The target is a TIM barrel protein from Oscillospiraceae.

Target sequence: LSDAVKLCTMFDTLKIAAEWAETCGVQINLEPLNVTTDHPGNFLRHTRTAAELTRLIGSPYLKVLYDVYHMQLNEGSLCDHIRAYADQFGHIHVADAPGRHEPGTGEIHYPAVFAALEQAGYQGLIGYELFPKTDTKTAVRAIMAD

Starting minibinder sequence: GLKVKIKKDKKGNIYIKVEDDDGNEYIYYLDDDDEYEWELLTDSDEDYVVLRNKKTGFLKVFINLKDKLQ

Here is the predicted structure of the unmutated complex.
């Protein structure tokens, strides 16, 4: 299938899903995924694509899950994407890259990421999803200090 | 703080329901094969939630952005 057909099909499907989500009172968070390491071949791989879809549909029950780990690996430019699209974010996932371990173990400068989210008006939860580099206690301490 | 409940839907899928101080609810489905292998490591009504997969050691931590900026 061409990219245009895939995108139109995704739009139609997501519009129906948003109607179901509203009926159920449950927010759906659409997650773009990295194709370099974890999800080769995944069509929805860019924040812009997901955010433009959710903006066009316009439902408060359909938002974007911005996974900082996946988007670092796939597109980078974390703070720029947050500033441009955070009005469409419903949830944030956090892990450091490389390795998908706790912040401080990789190359992502999380103080700047959190500041960008705050400045863009994101007021929701931060969800860490990661493998501790050494052990759970060390990872939790790093997360709390971050 | 955050309130966490582990629940099962009518199809038997396990999910986590998180409620923040403003009353917003967040639903997270566990898509792990061993759905009963998650342990809650935080007390109820803490400002953060820590879940650990007993099988893999995978960690899920939920915290409000406002608490990261203090």
């Amino acid at each position: 299938l061409s990219d245009a057909v895939k995108l139109c099909t995704m739009f139609d499907t997501l519009k129906i899903a948003a109607e179901w989500a509203e009926t159920c009172g449950v927010q759906i968070n659409l997650e773009p995924l990295n194709v370099t390491t974890d999800h080769p071949g995944n069509f929805l791989r860019h924040t812009r694509t997901a955010a433009e879809l959710t903006r066009l549909i316009g439902s408060p029950y359909l938002k974007v899950l911005y996974d900082v780990y996946h988007m670092q690996l796939n597109e980078g430019s974390l703070c720029d994407h947050i500033r441009a699209y955070a009005d469409q974010f419903g949830h944030i996932h956090v892990a450091d890259a490389p390795g998908r371990h706790e912040p401080g173990t990789g190359e992502i400068h999380y103080p700047a990421v959190f500041a960008a989210l705050e400045q863009a008006g994101y007021q929701g939860l931060i969800g860490y999803e990661l493998f501790p580099k050494t052990d759970t206690k060390t990872a939790v301490r790093a997360i709390m200090a971050d | 703080g955050l309130k966490v409940k582990i629940k099962k839907d009518k199809k038997g899928n396990i999910y986590i329901k998180v409620e923040d101080d403003d009353g917003n609810e967040y639903i997270y489905y566990l898509d792990d094969d061993d759905e009963y292998e998650w342990e809650l490591l935080t007390d109820s009504d803490e400002d953060y939630v820590v879940l650990r997969n007993k099988k893999t050691g995978f960690l899920k931590v939920f915290i409000n952005l406002k608490d990261k900026l203090q």

All the structures and effects that follow are computed predictions about the binding interface, and none has been measured.

In the first trial, the predicted outcome of p.Phe62Tyr/p.Asn64Pro is a gain in binding to the target. Both positions lie on the binder's sixth strand, which pairs with a target strand through backbone hydrogen bonds. Tyr62 rests against target His91 and Gly127, just as phenylalanine does. Asn64 only grazes the target, whereas Pro64 settles onto its Leu125. That nonpolar contact may help, but we cannot separate the two mutations. Both enter the parent sequence, our best design so far and the basis for the next trial.

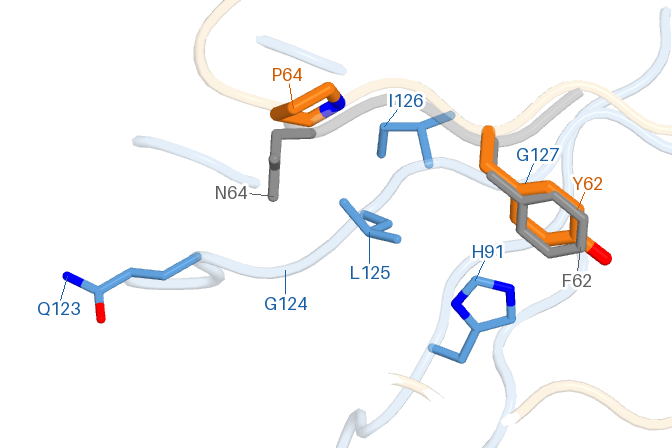
The p.Phe62Tyr/p.Asn64Pro sites near target His91, Leu125 and Gly127, with old side chains in gray, new ones in orange and target residues in blue. In every panel, a dashed line is a polar contact in that particular model; a bond that most other predictions lack is treated as absent in the text.

Bearing p.Tyr62Trp/p.Leu65Met/p.Leu69Lys, the binder is predicted to bind less strongly. Trp62 only brushes the surface that tyrosine covers. In the loop after the sixth strand, Met65 keeps leucine's contacts, but Lys69 gives up the packing against target Phe114 and Glu118. Poorer nonpolar coverage at 62 and 69 is a plausible cause, and we keep the parent sequence.

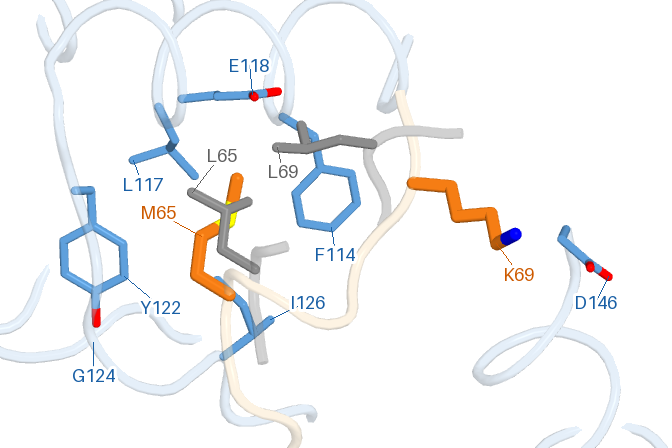
The p.Leu65Met/p.Leu69Lys sites with target Phe114, Leu117, Glu118 and Asp146.

In models of the complex, the p.Val61Ile/p.Tyr62Arg/p.Ile63Val/p.Leu65Tyr variant binds far less favorably than the parent sequence. Arg62 forms a salt bridge with target Glu129, but binder Lys60 loses its own. Ile61 and Val63 lose target Ile143 and Met144, respectively, and Tyr65 no longer packs against target Phe114 and Leu117. The backbone pairing survives, which suggests that it needs well-fitting side chains around it. We drop these mutations.

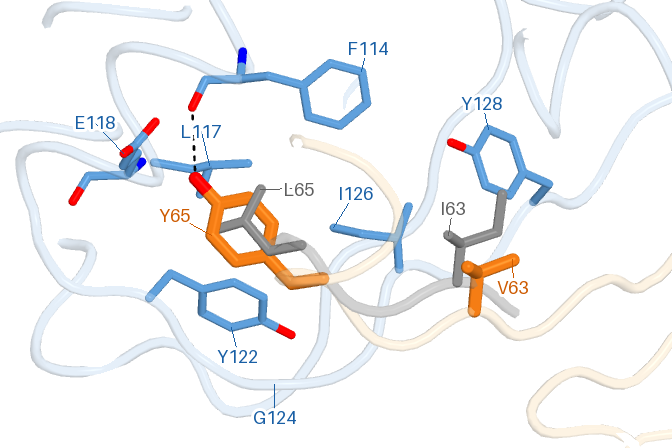
The p.Leu65Tyr/p.Ile63Val sites with target Phe114, Leu117, Ile126 and Tyr128.

The combination p.Ile16Val/p.Tyr28Glu/p.Phe58Leu likely makes the binder tighter. On the third strand, Glu28 trades tyrosine's packing against target His91 and Leu125 for a hydrogen bond to His93, despite the nearby negative charge of target Glu129. Leu58 loses target Arg100 but still lies against Glu129, Leu130 and Phe131, while position 16 makes no lasting contact. Binder Leu2 and Val18 now reach target Leu125, and binder Tyr26 reaches His91, perhaps replacing what Tyr28 supplied. All three mutations join the parent sequence.

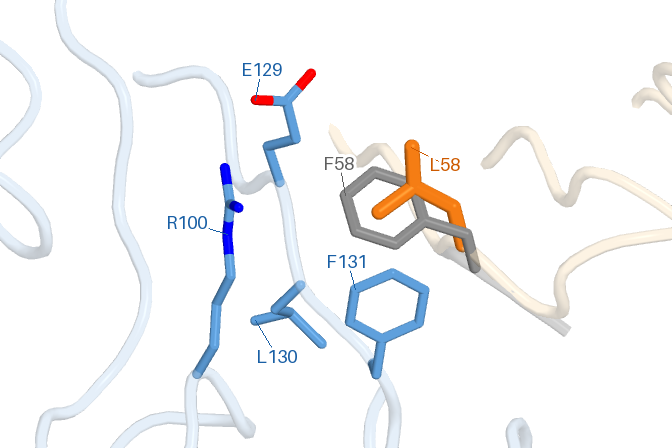
The p.Phe58Leu site with target Arg100, Glu129, Leu130 and Phe131.

The computed outcome of p.Tyr26Phe/p.Lys66Ala is no real change in binding. Phe26, on the third strand, covers target His91 and Leu125 as tyrosine does, so the hydroxyl seems dispensable. Neither lysine nor alanine at 66 holds a steady contact with the target. The parent sequence stays as it is.

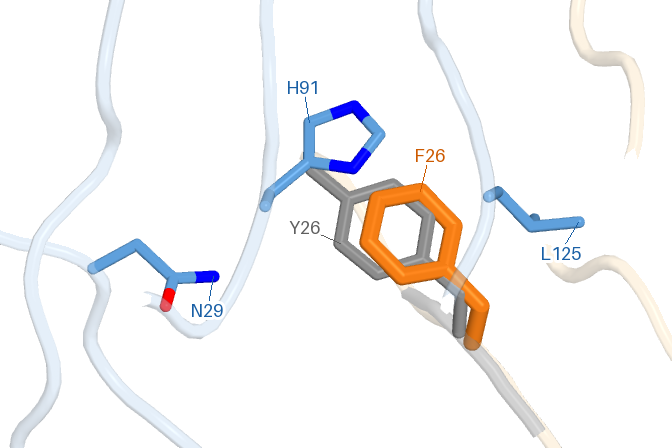
The p.Tyr26Phe site with target Asn29, His91 and Leu125.

With p.Tyr48Leu/p.Lys60Glu, the binder is expected to bind much less strongly. Leu48, in a loop, still touches target Met144. Glu60, however, replaces a salt bridge to target Glu129 with two negative charges side by side, and binder Arg52 loses its hold on target Thr136. The charge reversal is the likeliest culprit, though it is not tested alone. Neither mutation is kept.

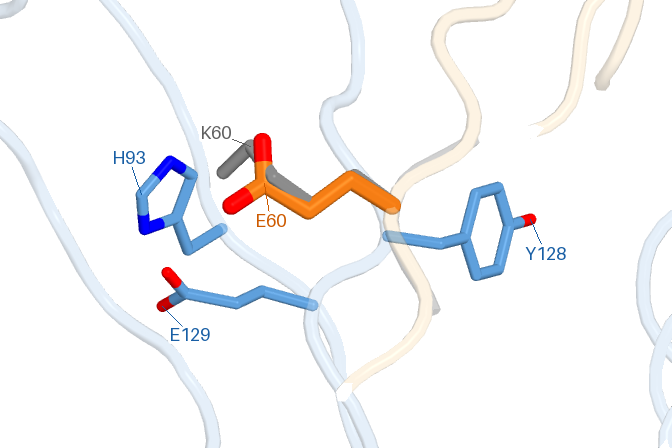
The p.Lys60Glu site with target His93, Tyr128 and Glu129.

When the complex is modelled, the p.Val61His/p.Pro64Leu variant binds about as favorably as the parent sequence. His61 preserves valine's backbone bond to target Tyr128 and its packing on Tyr128 and Ile143, and also reaches Met144. Leu64 takes over proline's contact with target Leu125. Contacts elsewhere come and go, including a lost hydrogen bond from binder Arg52. These positions appear to have some latitude, but the parent sequence stands.

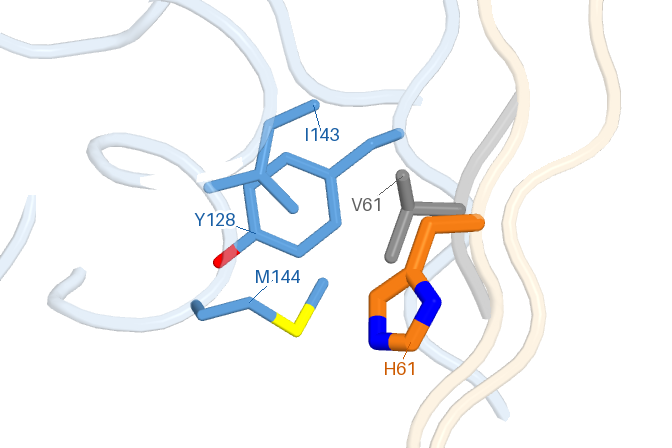
The p.Val61His site with target Tyr128, Ile143 and Met144.

Introducing p.Val18Met/p.Leu41Met/p.Ile63Met/p.Leu65Met likely makes the binder looser. The methionines at 18, 63 and 65 preserve the old contacts, Met41 packs against target Thr136, and binder Glu28 switches from target His93 to His91. Nothing here clearly explains the decline, although flexible methionines may cost more to hold in place than branched side chains. We set the variant aside.

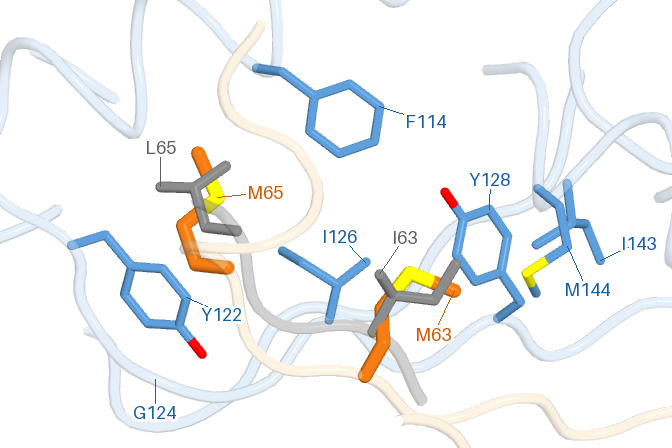
The p.Leu65Met/p.Ile63Met sites with target Phe114, Ile126, Tyr128 and Met144.

For p.Asn24Asp/p.Tyr26Phe/p.Glu46Asp, the predicted outcome is essentially unchanged binding. Positions 24 and 46 have no stable contact with the target before or after, and Phe26 again matches tyrosine against target His91 and Leu125. Binder Lys68 gains a hydrogen bond to the backbone of target Asp146, with no evident net benefit. We stay with the parent sequence.

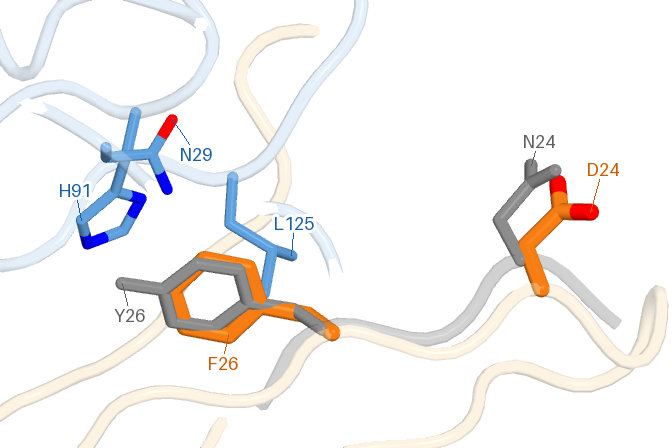
The p.Tyr26Phe/p.Asn24Asp sites with target Asn29, His91 and Leu125.

Carrying p.Glu28Arg/p.Leu69Phe, the binder is predicted to bind far more weakly. We might expect arginine to suit a position near target Glu129, yet Arg28 forms no salt bridge. It leaves target His93 for His91, where binder Tyr26 loses its packing. Phe69 keeps leucine's contacts and adds target Ala115. The rearrangement around the histidines may be costly, though the larger ring at 69 could also contribute. Both mutations are discarded.

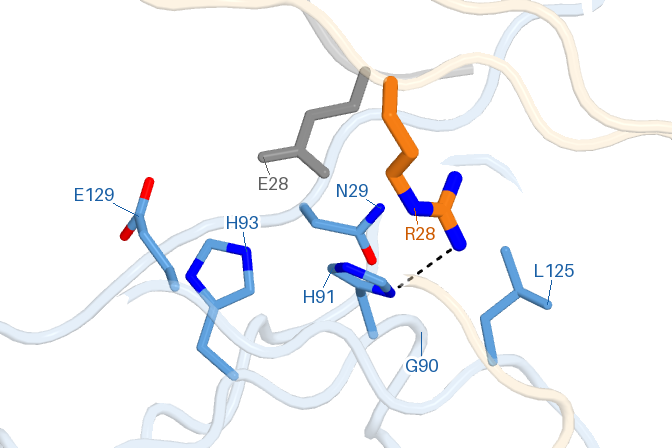
The p.Glu28Arg site with target His91, His93, Leu125 and Glu129.

In the computed complex, the p.Leu2Ile/p.Glu28Pro/p.Leu58Glu/p.Leu65Trp variant binds much less favorably than the parent sequence. Ile2 slips from target Leu125 to Gly124. Pro28 loses the hydrogen bond to target His93, and Glu58 brings a negative charge close to target Glu129. Trp65 keeps leucine's contacts and adds a hydrogen bond to the backbone of target Tyr122, but binder Leu69 loses target Phe114. With so many possible causes we cannot single one out, and none of these mutations is retained.

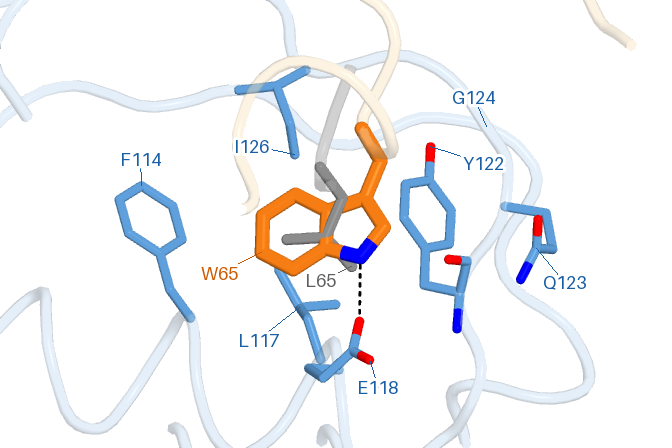
The p.Leu65Trp site with target Phe114, Leu117, Glu118, Tyr122 and Ile126.

The set p.Tyr48Val/p.Lys60Ser/p.Leu65Val likely makes the binder much looser. Val48 still meets target Met144, but Ser60 cannot form the salt bridge to target Glu129. Val65, shorter than leucine, no longer reaches Phe114, Leu117 or Glu118 on the target helix. Losing both a charge pair and a nonpolar anchor would account for the drop. The parent sequence is unchanged.

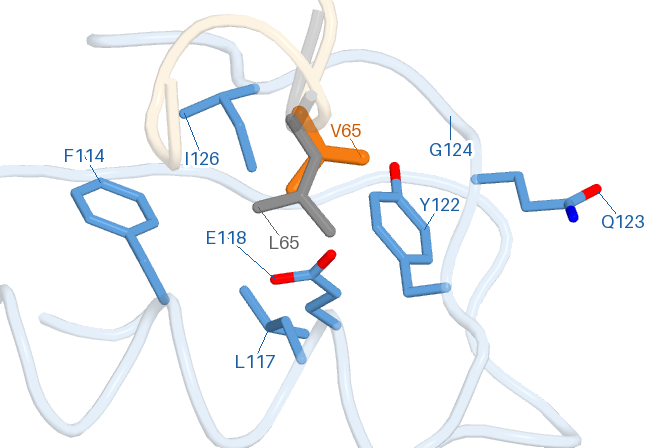
The p.Leu65Val site with target Phe114, Leu117, Glu118, Tyr122 and Ile126.

The modelled outcome of p.Glu28Lys/p.Leu65Trp is a large loss of binding. Lys28 rests on target His91 and gives up the bond to His93, as arginine does. Trp65 again fills leucine's site, and again binder Leu69 comes away from target Phe114. That repetition suggests that the bulky ring crowds out a neighbor, though either mutation could drive the loss. We keep neither.

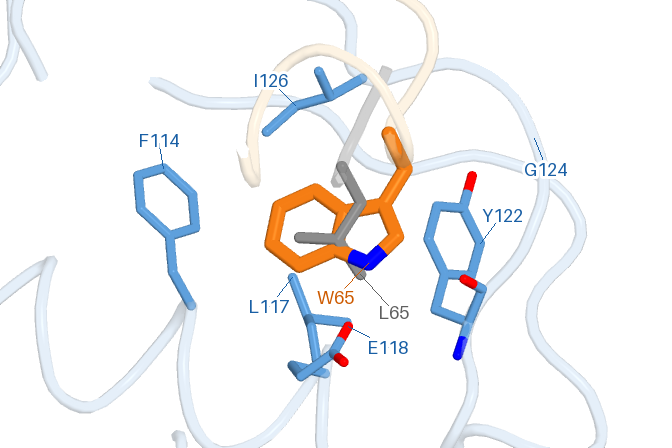
The p.Leu65Trp site with target Phe114, Glu118, Tyr122 and Gly124.

Bearing p.Leu2Pro/p.Gln70Asp, the binder is expected to bind far less strongly. These mutations lie at opposite ends of the chain. Pro2 loses target Leu125, and Asp70 loses glutamine's faint contact with target Asp146. The Leu2 contact also disappears in variants that fare no worse, so it explains little. Further in, binder Glu28 loses target His93 and binder Tyr62 loses target Leu125 and Gly127, hinting at an indirect disturbance. The parent sequence stands.

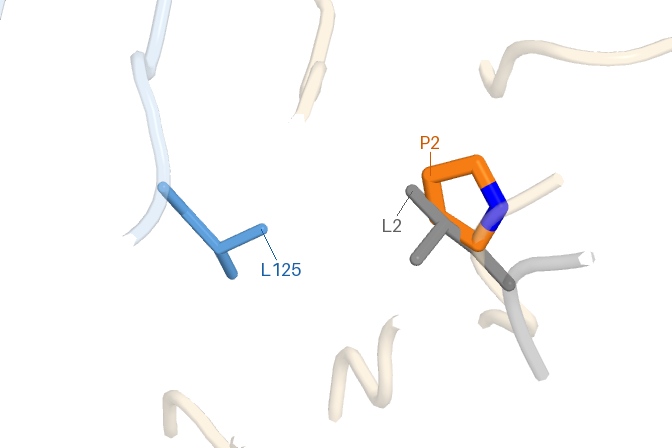
The p.Leu2Pro site with target Leu125.

In the predicted complex, the p.Asn24Asp/p.Ser44Pro/p.Val50Ala/p.Arg52Phe variant binds less favorably than the parent sequence. Positions 24 and 44 make no steady contact. On the fifth strand, Ala50 falls short of target Val140, which valine touches. Phe52 packs against target Pro132 and Thr136 but cannot reproduce arginine's hydrogen bond to that threonine. Either change may weaken this edge of the interface, and the variant is dropped.

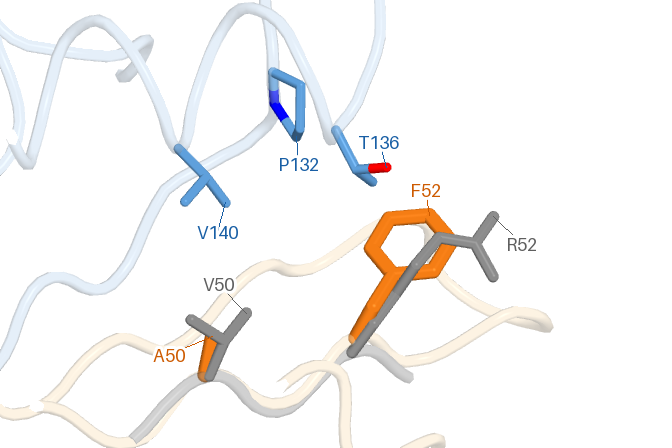
The p.Arg52Phe/p.Val50Ala sites with target Pro132, Thr136 and Val140.

Together, p.Arg52His/p.Gly57Leu/p.Ile63Leu likely make the binder looser. His52 only skims target Thr136, and Leu57 adds no firm contact over glycine. Leu63 keeps its backbone bond to target Ile126 and its packing on Tyr128, but loses Met144. Leucine and isoleucine differ only in branching, so shape may matter here as well as hydrophobicity. We carry none of these forward.

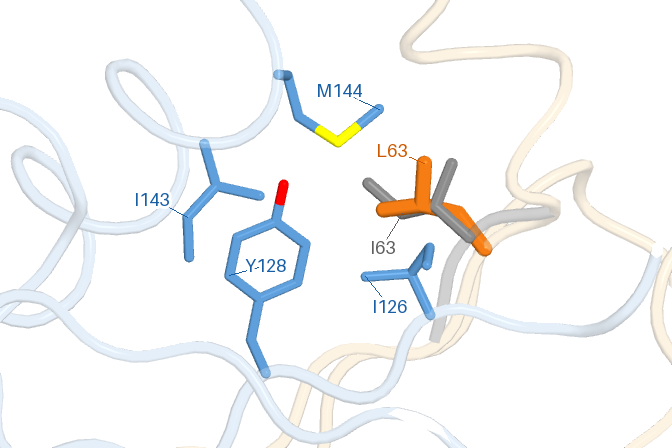
The p.Ile63Leu site with target Ile126, Tyr128, Ile143 and Met144.

The predicted outcome of p.Val50Ile/p.Arg52Tyr/p.Leu59Gln/p.Leu65Lys is a large loss of binding. The binder shifts on the target. Ile50 only grazes target Val140, and Tyr52 loses target Thr136. Gln59 hydrogen-bonds to that threonine but stops packing against target Leu130. Lys65 abandons all of leucine's packing and its backbone bond to target Gly124, bonding instead to the backbone of Gln123. A charged side chain probably suits this largely nonpolar site poorly. The parent sequence remains.

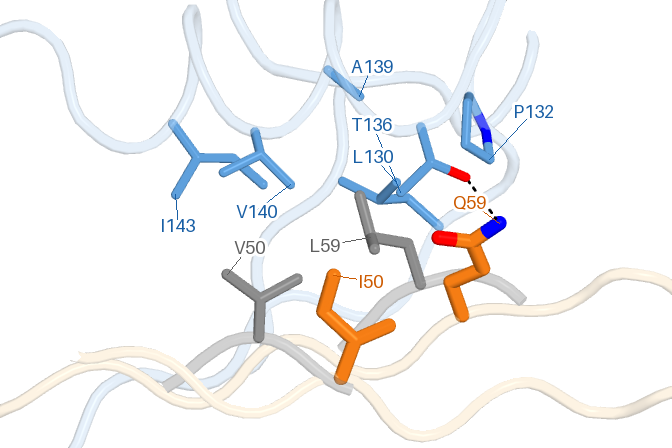
The p.Leu59Gln/p.Val50Ile sites with target Leu130, Pro132, Thr136 and Val140.

With p.Ile14Leu/p.Tyr26Phe/p.Glu37Asn/p.Asp45Lys, the binder is predicted to bind more strongly. Phe26 keeps the familiar contacts with target His91 and Leu125, and positions 14, 37 and 45 have no lasting contact before or after. Binder Glu28 is no longer close to target Glu129, but that also happens in the earlier Phe26 variants, which show no gain. The contacts therefore leave this result unexplained, although a less negative overall charge or altered internal packing might contribute. All four mutations are kept.

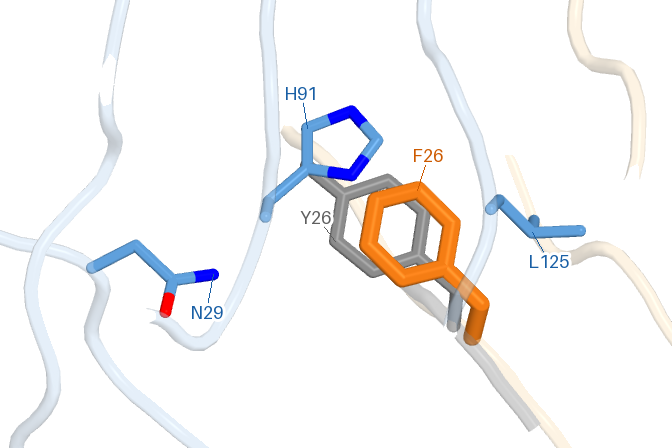
The p.Tyr26Phe site with target Asn29, His91 and Leu125.

This variant is the best overall, with a confidently modelled interface and predicted binding far better than that of the starting design.

Final sequence: GLKVKIKKDKKGNLYVKVEDDDGNEFIEYLDDDDEYNWELLTDSKEDYVVLRNKKTGLLKVYIPLKDKLQ

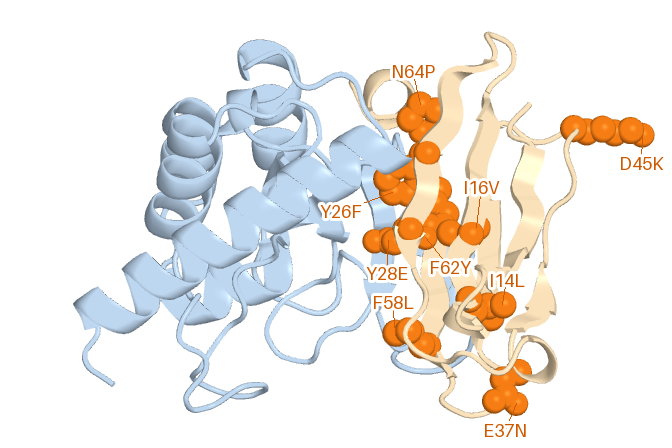
The whole final complex, with the target in pale blue, the binder in pale orange and side chains that differ from the start as orange spheres.

So what does this target want? Since the mutations come in groups, we can infer preferences only tentatively. The predictions favor a binder strand whose residues 59, 61 and 63 pair with the backbone of target Leu130, Tyr128 and Ile126. Its side chains supply packing, with leucine at 58 and 59, tyrosine at 62 and isoleucine at 63, and some freedom at 61 and 64. Beyond the strand, they favor Leu65 against target Phe114, Leu117, Tyr122 and Ile126, with Leu69 beside it. Every variant that replaces Leu65 fares worse, whether the newcomer is smaller, bulkier, more flexible or charged.

Around this core, the models favor an aromatic ring at binder position 26 over target His91 and Leu125, and a few well-placed polar partners: Lys60 for target Glu129, Glu28 for target His93 and Arg52 for target Thr136. They argue against acidic residues at 58 or 60, basic residues at 28, and any swap that adds a contact while costing a neighbor its own.